An arginine sits on a strand of the target, an acyl-CoA thioester hydrolase from Bacillales, with valines and prolines nearby. Our binder, a nanobody, is modelled against this mixture of charged and greasy surface. All structures and outcomes here come from computation, and none has been confirmed by experiment.

Target sequence: MLTQASWFTHPLRVRYQETDQMGVVFHGNYVTWFEIGRTEWIRNAGYSYKEIEANGLLLPVVDLECRYILPARYDDMVIVCTRIGACTPVRVTFESQVRRVGKEEFEAGVFAGSDQLPGELLVEGGTKHVWVNASWQPARLNKVMPELFNLLLTK

Starting nanobody: DVQLVESGGGLVQPGGSLRLSCAASGDTFGDYTFGWYRQAPGKQRELVATIYTDDDTYYADSVKGRFTISRDNAKNTVYLQMNSLRPEDTAVYYCNAEYFAGGRLIDEYWGQGTLVTVSS

Predicted structure:
């Protein structure tokens, strides 16, 4: 029986360069924030993409969903929320949210282990990935890095 | 396009056996990775077993040693032999087919599902 993974959060203050002429965060920057969330998620789990790539694996994004609900603005305090979704030997899915928070939530830092997230939902979505080798052929994570595969199944 | 039709579900006593079948129609059966997934009421869908194009297999820990995935390329059919069934195996079982090219998932297909109920 699978249980739903807990959320991992990464705080981020919106920078001036991330905003556009409309006075809000440019819609493309949320994709970069999703990537930050995944990178920090895997590092918190005890790995880095650099280590994974040294083992001959790449993890390209094959699908992205991004639903823009409310805009982030310059100097907002936000959290980038990431949790693992479906996981098979060849595929992994991440769920992502960006939420505006107050000072207390922002300064409290990272948290995992809850179905509930604080703040105002701004953007939600996620990414689907396929494990590949250096020749861009599908790789079976349970064969190449079995300890990482088992870790992804438990998170 | 590929169409997948599952069959073989039903009611079975604990400790019993069932064999599920997934008939695939369409082109290039041999190019697909096939999987069985299951979804119990109120739970998320989970992977049960996979058979790859080179006939290597993967099993979830919950079914290892009890379930066997196989395929018959002549009949374009994938099977799931389920032995030593337990009440927690009760679920709708779905057949899945995936085609990968260039490191990408190009096509993904699902059947409509077949119900397996394990109860006394």
């Amino acid at each position: 029986m699978l249980t739903q993974a807990s959320w991992f959060t990464h705080p981020l203050r919106v920078r001036y360069q991330e905003t556009d002429q409309m006075g809000v965060v440019f819609h493309g920057n949320y994709v970069t924030w999703f990537e930050i969330g995944r990178t920090e998620w895997i590092r918190n789990a005890g790995y880095s993409y650099k280590e994974i790539e040294a083992n001959g694996l790449l993890l390209p994004v094959v699908d992205l969903e991004c639903r823009y609900i409310l805009p982030a603005r310059y100097d907002d305090m936000v959290i980038v929320c990431t949790r693992i979704g479906a996981c098979t030997p060849v595929r992994v899915t991440f769920e992502s949210q960006v939420r505006r928070v107050g000072k207390e939530e922002f300064e409290a830092g990272v948290f995992a282990g809850s179905d509930q997230l604080p703040g105002e939902l701004l953007v939600e979505g996620g990414t689907k990935h396929v494990w590949v080798n250096a020749s861009w052929q599908p790789a079976r994570l349970n064969k190449v890095m079995p300890e990482l595969f088992n870790l992804l199944l438990t998170k | 396009d590929v169409q997948l039709v599952e069959s073989g579900g039903g009611l079975v006593q604990p400790g019993g056996s069932l064999r599920l079948s997934c008939a695939a129609s369409g082109d290039t059966f041999g190019d697909y990775t096939f999987g069985w997934y299951r979804q119990a009421p109120g739970k998320q869908r989970e992977l049960v077993a996979t058979i790859y194009t080179d006939d290597d297999t993967y099993y979830a820990d919950s079914v290892k040693g009890r379930f066997t995935i196989s395929r018959d390329n002549a009949k374009n059919t994938v099977y799931l032999q389920m032995n030593s069934l337990r009440p927690e195996d009760t679920a709708v079982y779905y057949c899945n087919a995936e085609y990968f090219a260039g490191g990408r998932l190009i096509d993904e297909y699902w059947g409509q599902g077949t119900l397996v109920t394990v109860s006394s």

Residues are numbered sequentially along each chain, not by an antibody scheme. Each trial makes substitutions in the best binder so far, the incumbent, and is compared with it.

Q: What's the predicted binding verdict on D54N?

A: Unfavorable: much weaker binding. Asp54, in the binder's CDR2 loop, forms a salt bridge with the target's Arg140. Asparagine has a similar shape but no charge, and the variant finds no reliable pose, which suggests that the charge matters. The starting design remains the incumbent.

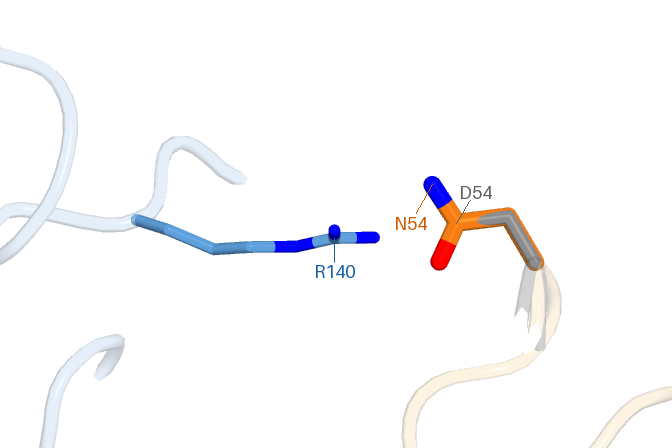
D54N, laid onto the earlier pose beside the target's Arg140, with the old side chain gray, the new one orange and the target blue. The close-ups each come from a single predicted structure, whose polar contacts are dashed; the text goes by what most predictions agree on, which may be fewer bonds.

Q: Up, down, or flat: how does F100I affect predicted binding?

A: Up. Phe100, in CDR3, rests against the target's Val90, Arg91, Val130 and Pro138. Isoleucine keeps these neighbors except Val90. A compact, branched side chain may fit this largely nonpolar patch more comfortably than a ring. This variant becomes the incumbent.

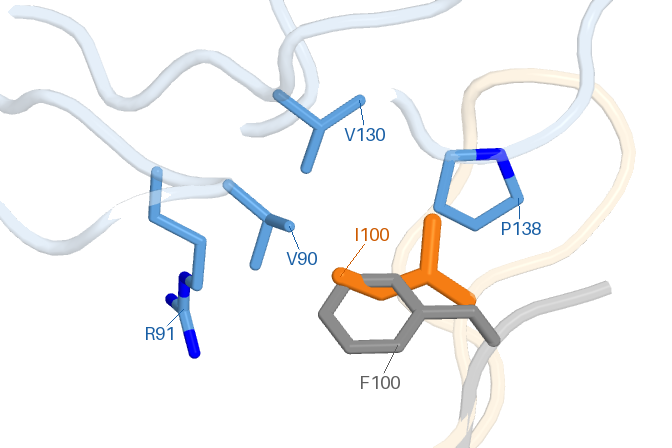
F100I among the target's Val90, Arg91, Val130 and Pro138.

Q: Can you tell me whether binding is expected to get worse or better with Y52F/T53N/E108D?

A: Better, most likely. In CDR2, Phe52 keeps the tyrosine's contact with the target's Arg140 and adds Pro89, while Asn53 grazes Arg140 where threonine had no stable partner. In CDR3, the shorter Asp108 preserves the salt bridge to the target's Arg91. The binder's Ile100 also trades Arg91 for Val90. We cannot credit any single substitution, and all three are carried forward.

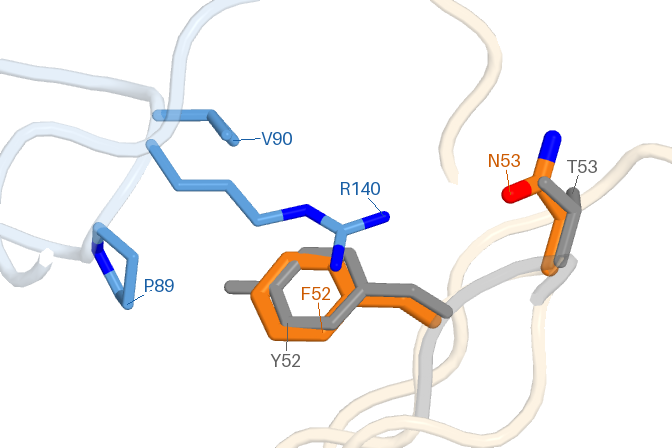
Y52F and T53N near the target's Pro89, Val90 and Arg140.

Q: Is the prediction for D56N beneficial, detrimental, or neutral?

A: Strongly detrimental. Asp56, in CDR2, pairs with the target's positively charged Arg140 and Lys143. Neutral asparagine only brushes Arg140, so the lost charge is the likely cause. We keep the aspartate.

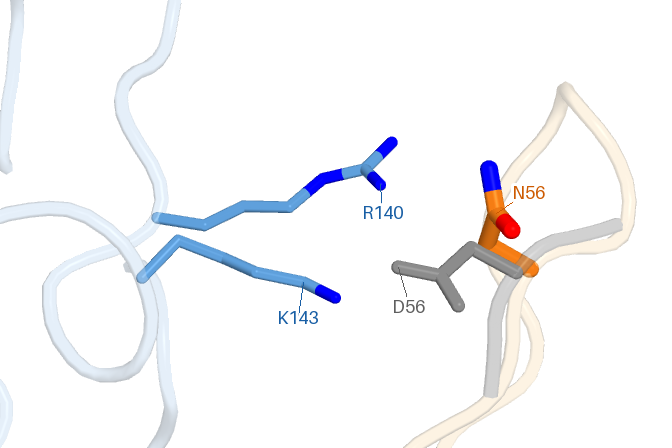
D56N beside the target's Arg140 and Lys143.

Q: Does Y58D/I100L/D108T enhance predicted binding?

A: No, it greatly reduces it. The incumbent's Tyr58, in CDR2, lies against the target's Pro89 and Phe149, Ile100 covers the valine and proline patch, and Asp108 pairs with Arg91. With all three changed, no dependable pose emerges and we cannot divide the blame. The incumbent stays.

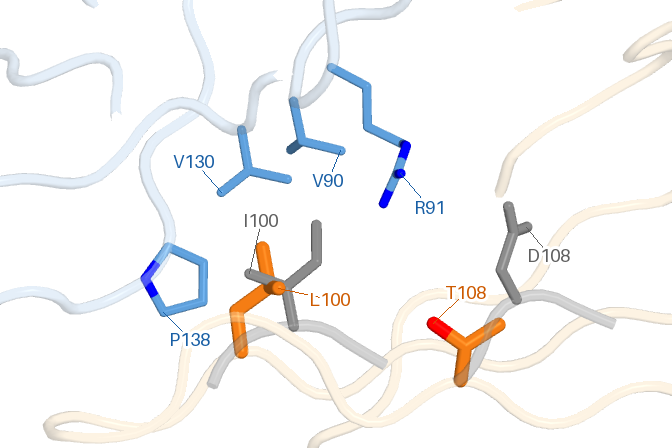
I100L and D108T with the target's Val90, Arg91, Val130 and Pro138.

Q: How does the prediction rule on D54Q?

A: Unfavorable: weaker binding. The salt bridge to the target's Arg140 disappears, and glutamine makes no lasting contact in its place. Like asparagine, it is a neutral amide, which again points to a need for charge. Asp54 stays.

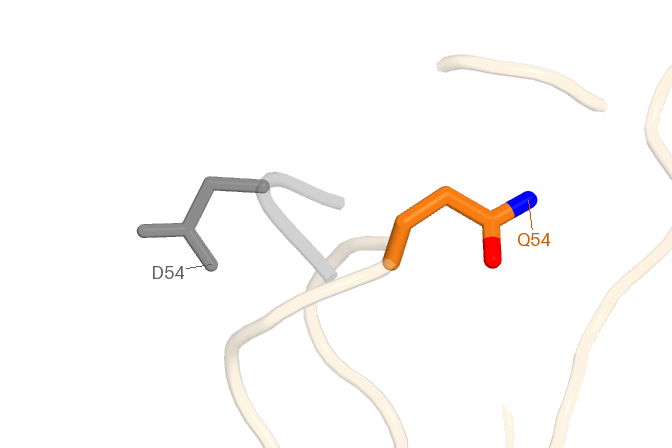
D54Q, with the old binder laid onto the new pose and no target residue close enough to draw.

Q: Does Y58N move predicted binding up, down, or not at all?

A: Far down. Asparagine still touches the target's Pro89 and gains a hydrogen bond to Asn142, and the binder's Ile100 regains Arg91, but the contact with Phe149 is gone. A small polar group apparently cannot replace a ring lying against another ring. We keep Tyr58.

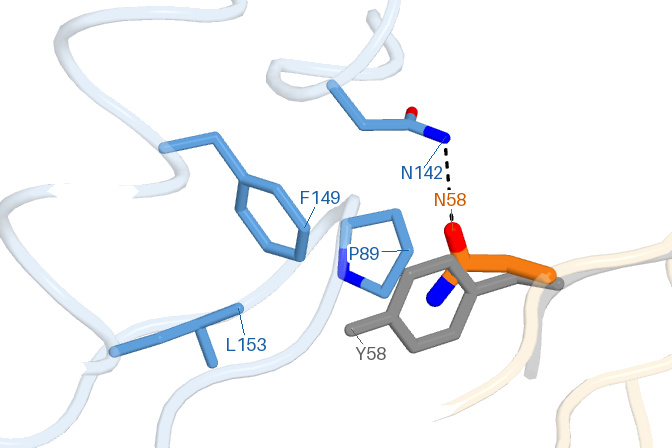
Y58N with the target's Pro89, Asn142, Phe149 and Leu153.

Q: Should we expect worse or better binding from D56Y?

A: Worse, most likely. Tyrosine lies along the target's Arg140 and Lys143 and hydrogen-bonds to Asn142, while the binder's Phe52 picks up Val90. These contacts may explain why it costs less than asparagine, yet they seem not to repay the lost charge pairing. Asp56 stays.

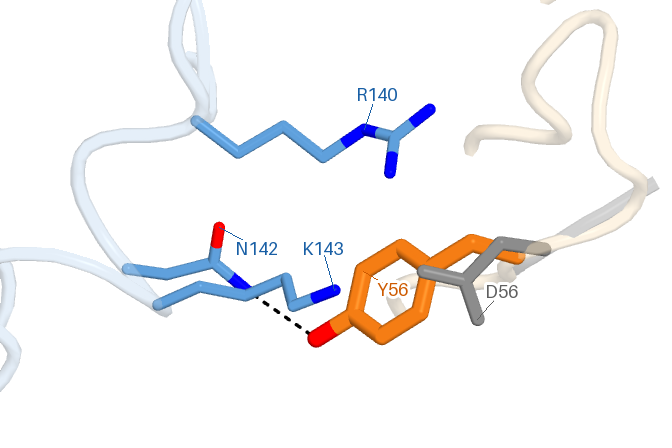
D56Y with the target's Arg140, Asn142 and Lys143.

Q: Which predicted label fits F52L/D54Y/I100F: beneficial, detrimental, or neutral?

A: Severely detrimental, with no trustworthy pose. The binder gives up the ring that meets the target's Pro89 and Arg140, loses the acid at 54, and returns to phenylalanine at 100. The latter two changes resemble or repeat choices that fared worse, but nothing isolates Leu52. None is kept.

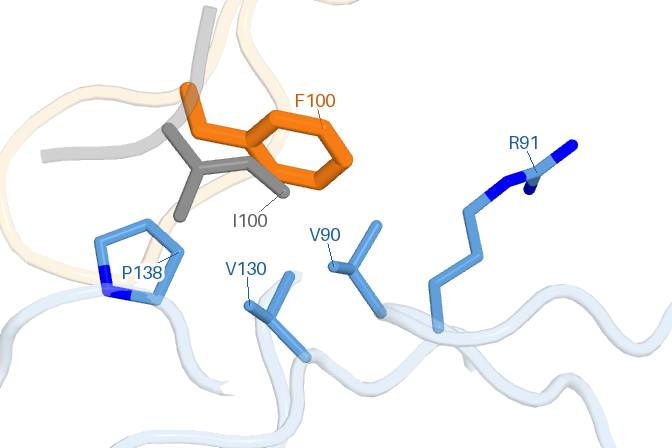
I100F with the target's Val90, Arg91, Val130 and Pro138.

Q: Is G103L predicted to enhance binding?

A: No, it sharply reduces it. Gly103, in CDR3, skims the target's Pro60, Val62, Val130, Val132 and Trp136. Leucine settles against Val132 and Trp136, but contacts shift elsewhere. The binder's Leu47 moves from Thr88 to Phe149, Tyr58 yields Pro89 to Thr50 and meets Asn142, and Ile100 loses Pro138. The added bulk probably nudges the binder out of place, so glycine stays.

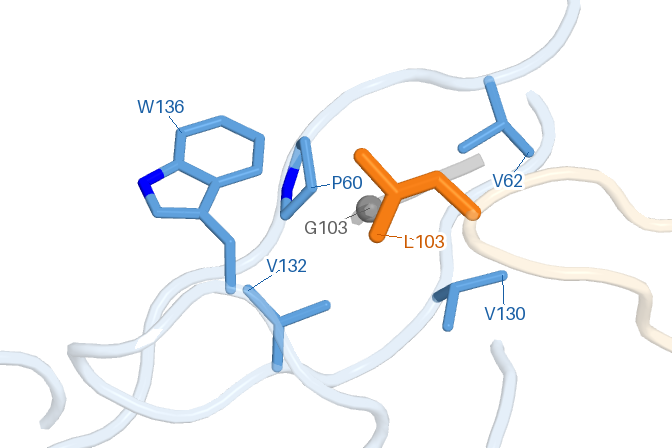
G103L with the target's Pro60, Val62, Val130, Val132 and Trp136.

Q: What's the computed verdict on T33N?

A: Favorable: stronger binding. Neither threonine nor asparagine at this CDR1 position holds a contact with the target. The binder's Glu98, in CDR3, does now nestle against the target's Arg91, its salt-bridge partner. The effect may be indirect, and the contacts do not settle why. This is our new incumbent.

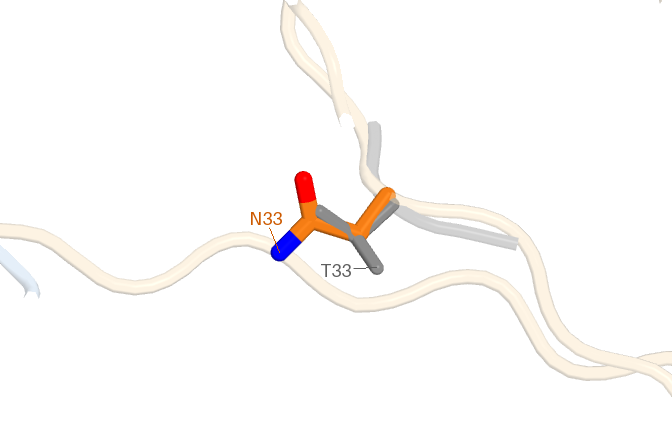
T33N, with no target residue close enough to draw.

Q: Up, down, or flat: where does D54E/G102H/L105F send predicted binding?

A: Steeply down. Glu54 keeps the salt bridge to the target's Arg140. In CDR3, His102 grazes Trp136 as glycine did, and Phe105 adds Val130 to leucine's contacts with Val62 and Arg91. These contacts do not explain the drop or single out a cause. The incumbent stands.

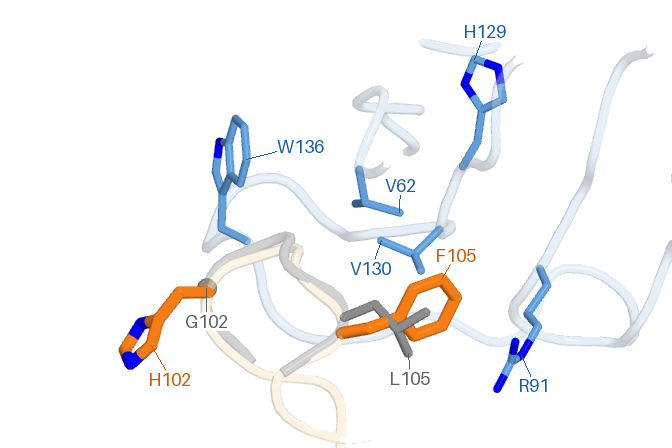
L105F and G102H with the target's Val62, Arg91, His129, Val130 and Trp136.

Q: Is binding predicted to get worse or better with Y58G?

A: Much worse, most likely. Glycine removes the side chain that covers the target's Pro89 and Phe149, and no convincing pose remains. Together with the asparagine trial, this suggests a need for a broad nonpolar face. Tyr58 stays.

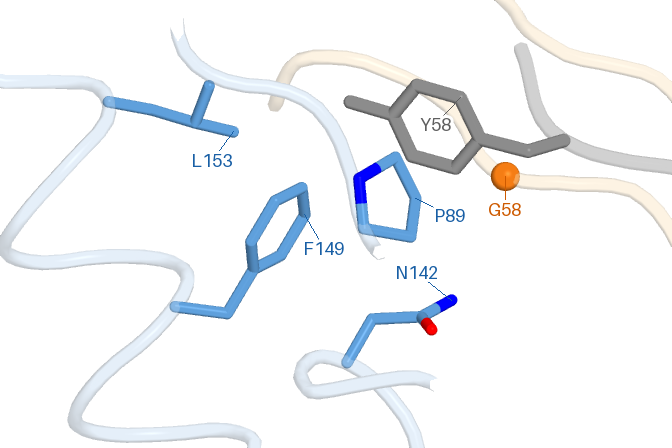
Y58G with the target's Pro89, Asn142, Phe149 and Leu153.

Q: Choose one predicted label for E98L: beneficial, detrimental, or neutral.

A: Highly detrimental. Leucine still leans on the target's Arg91 but cannot form glutamate's salt bridge. The binder's Tyr37 and Asn96 gain hydrogen bonds to that arginine, while Leu105 loses touch with it. Neutral partners seem a poor exchange for an acid, and we keep Glu98.

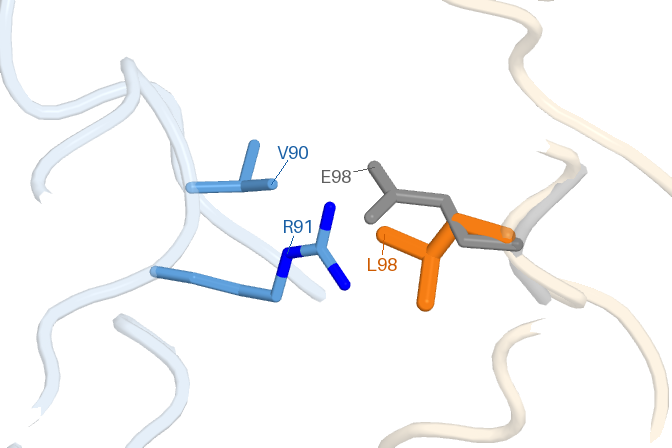
E98L beside the target's Val90 and Arg91.

Q: Does D108Y enhance modelled binding?

A: No, it lowers it greatly. Tyrosine rests on the target's Arg91 in place of the salt bridge. The binder's Tyr37 gains a hydrogen bond there, but Glu98 and Leu105 lose their close packing with the arginine. Arg91 appears to want an acid here as well, so Asp108 stays.

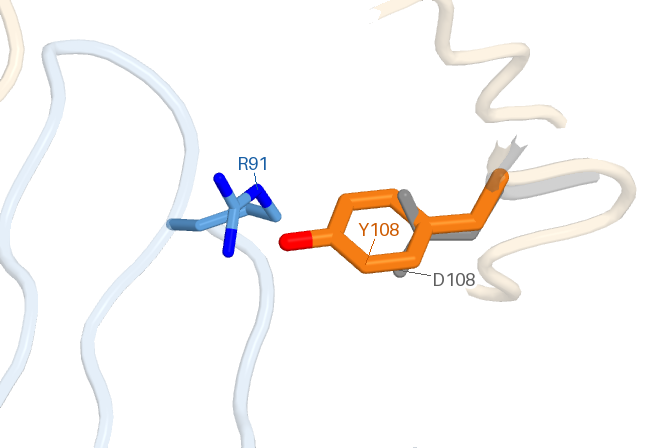
D108Y beside the target's Arg91.

Q: And the predicted verdict on E98W/I100L/D108Q?

A: Unfavorable: far weaker binding, in a different pose. The binder's Trp98 now meets the target's Gln137 and Pro138, Leu100 meets Asn133, and Gln108 hydrogen-bonds to Ser135 and Gln137. Removing the acids around Arg91 plausibly releases the original pose, though the substitutions cannot be separated. The incumbent holds.

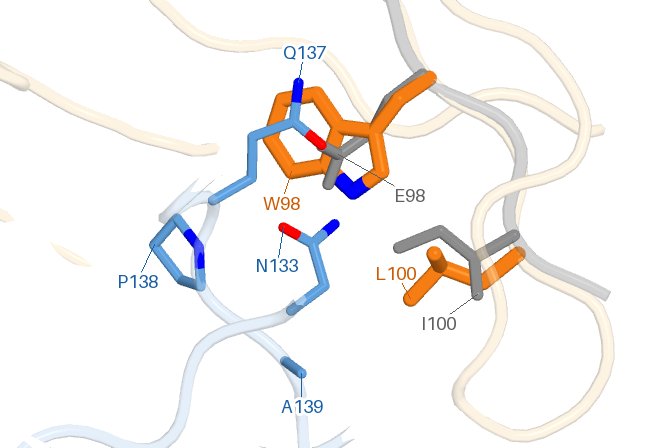
E98W and I100L, with the old binder laid onto the new pose, near the target's Asn133, Gln137, Pro138 and Ala139.

The best design overall carries T33N/Y52F/T53N/F100I/E108D. It has a confidently modelled interface and is predicted to bind far better than the start.

Final nanobody: DVQLVESGGGLVQPGGSLRLSCAASGDTFGDYNFGWYRQAPGKQRELVATIFNDDDTYYADSVKGRFTISRDNAKNTVYLQMNSLRPEDTAVYYCNAEYIAGGRLIDDYWGQGTLVTVSS

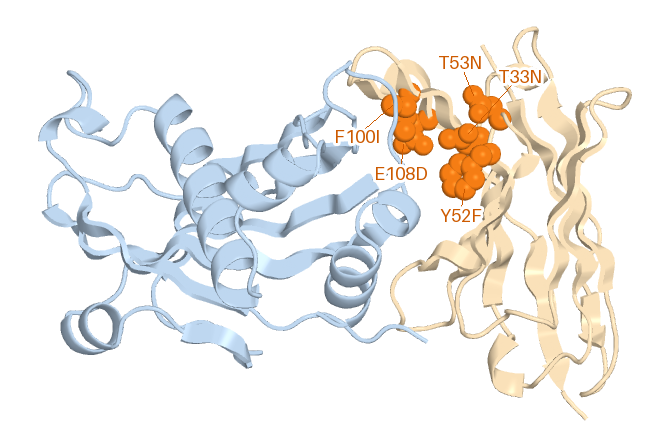
The whole final complex, target pale blue and binder pale orange, with side chains that differ from the start as orange spheres.

What, then, does this target want? The predictions favor acids facing its basic residues: the binder's Asp54 at Arg140, Asp56 at Arg140 and Lys143, and Glu98 and Asp108 at Arg91. Between them, they favor nonpolar cover, with Tyr58 on the target's Pro89 and Phe149, and the branched Ile100 on Val90, Val130 and Pro138. The binder's Phe52 and Leu105 add packing, though neither is tested alone, and Asn33 seems to help indirectly.

The predictions argue against neutralizing those acids, shrinking the ring at 58, or putting bulk in place of Gly103, even when the substitution brings new contacts of its own.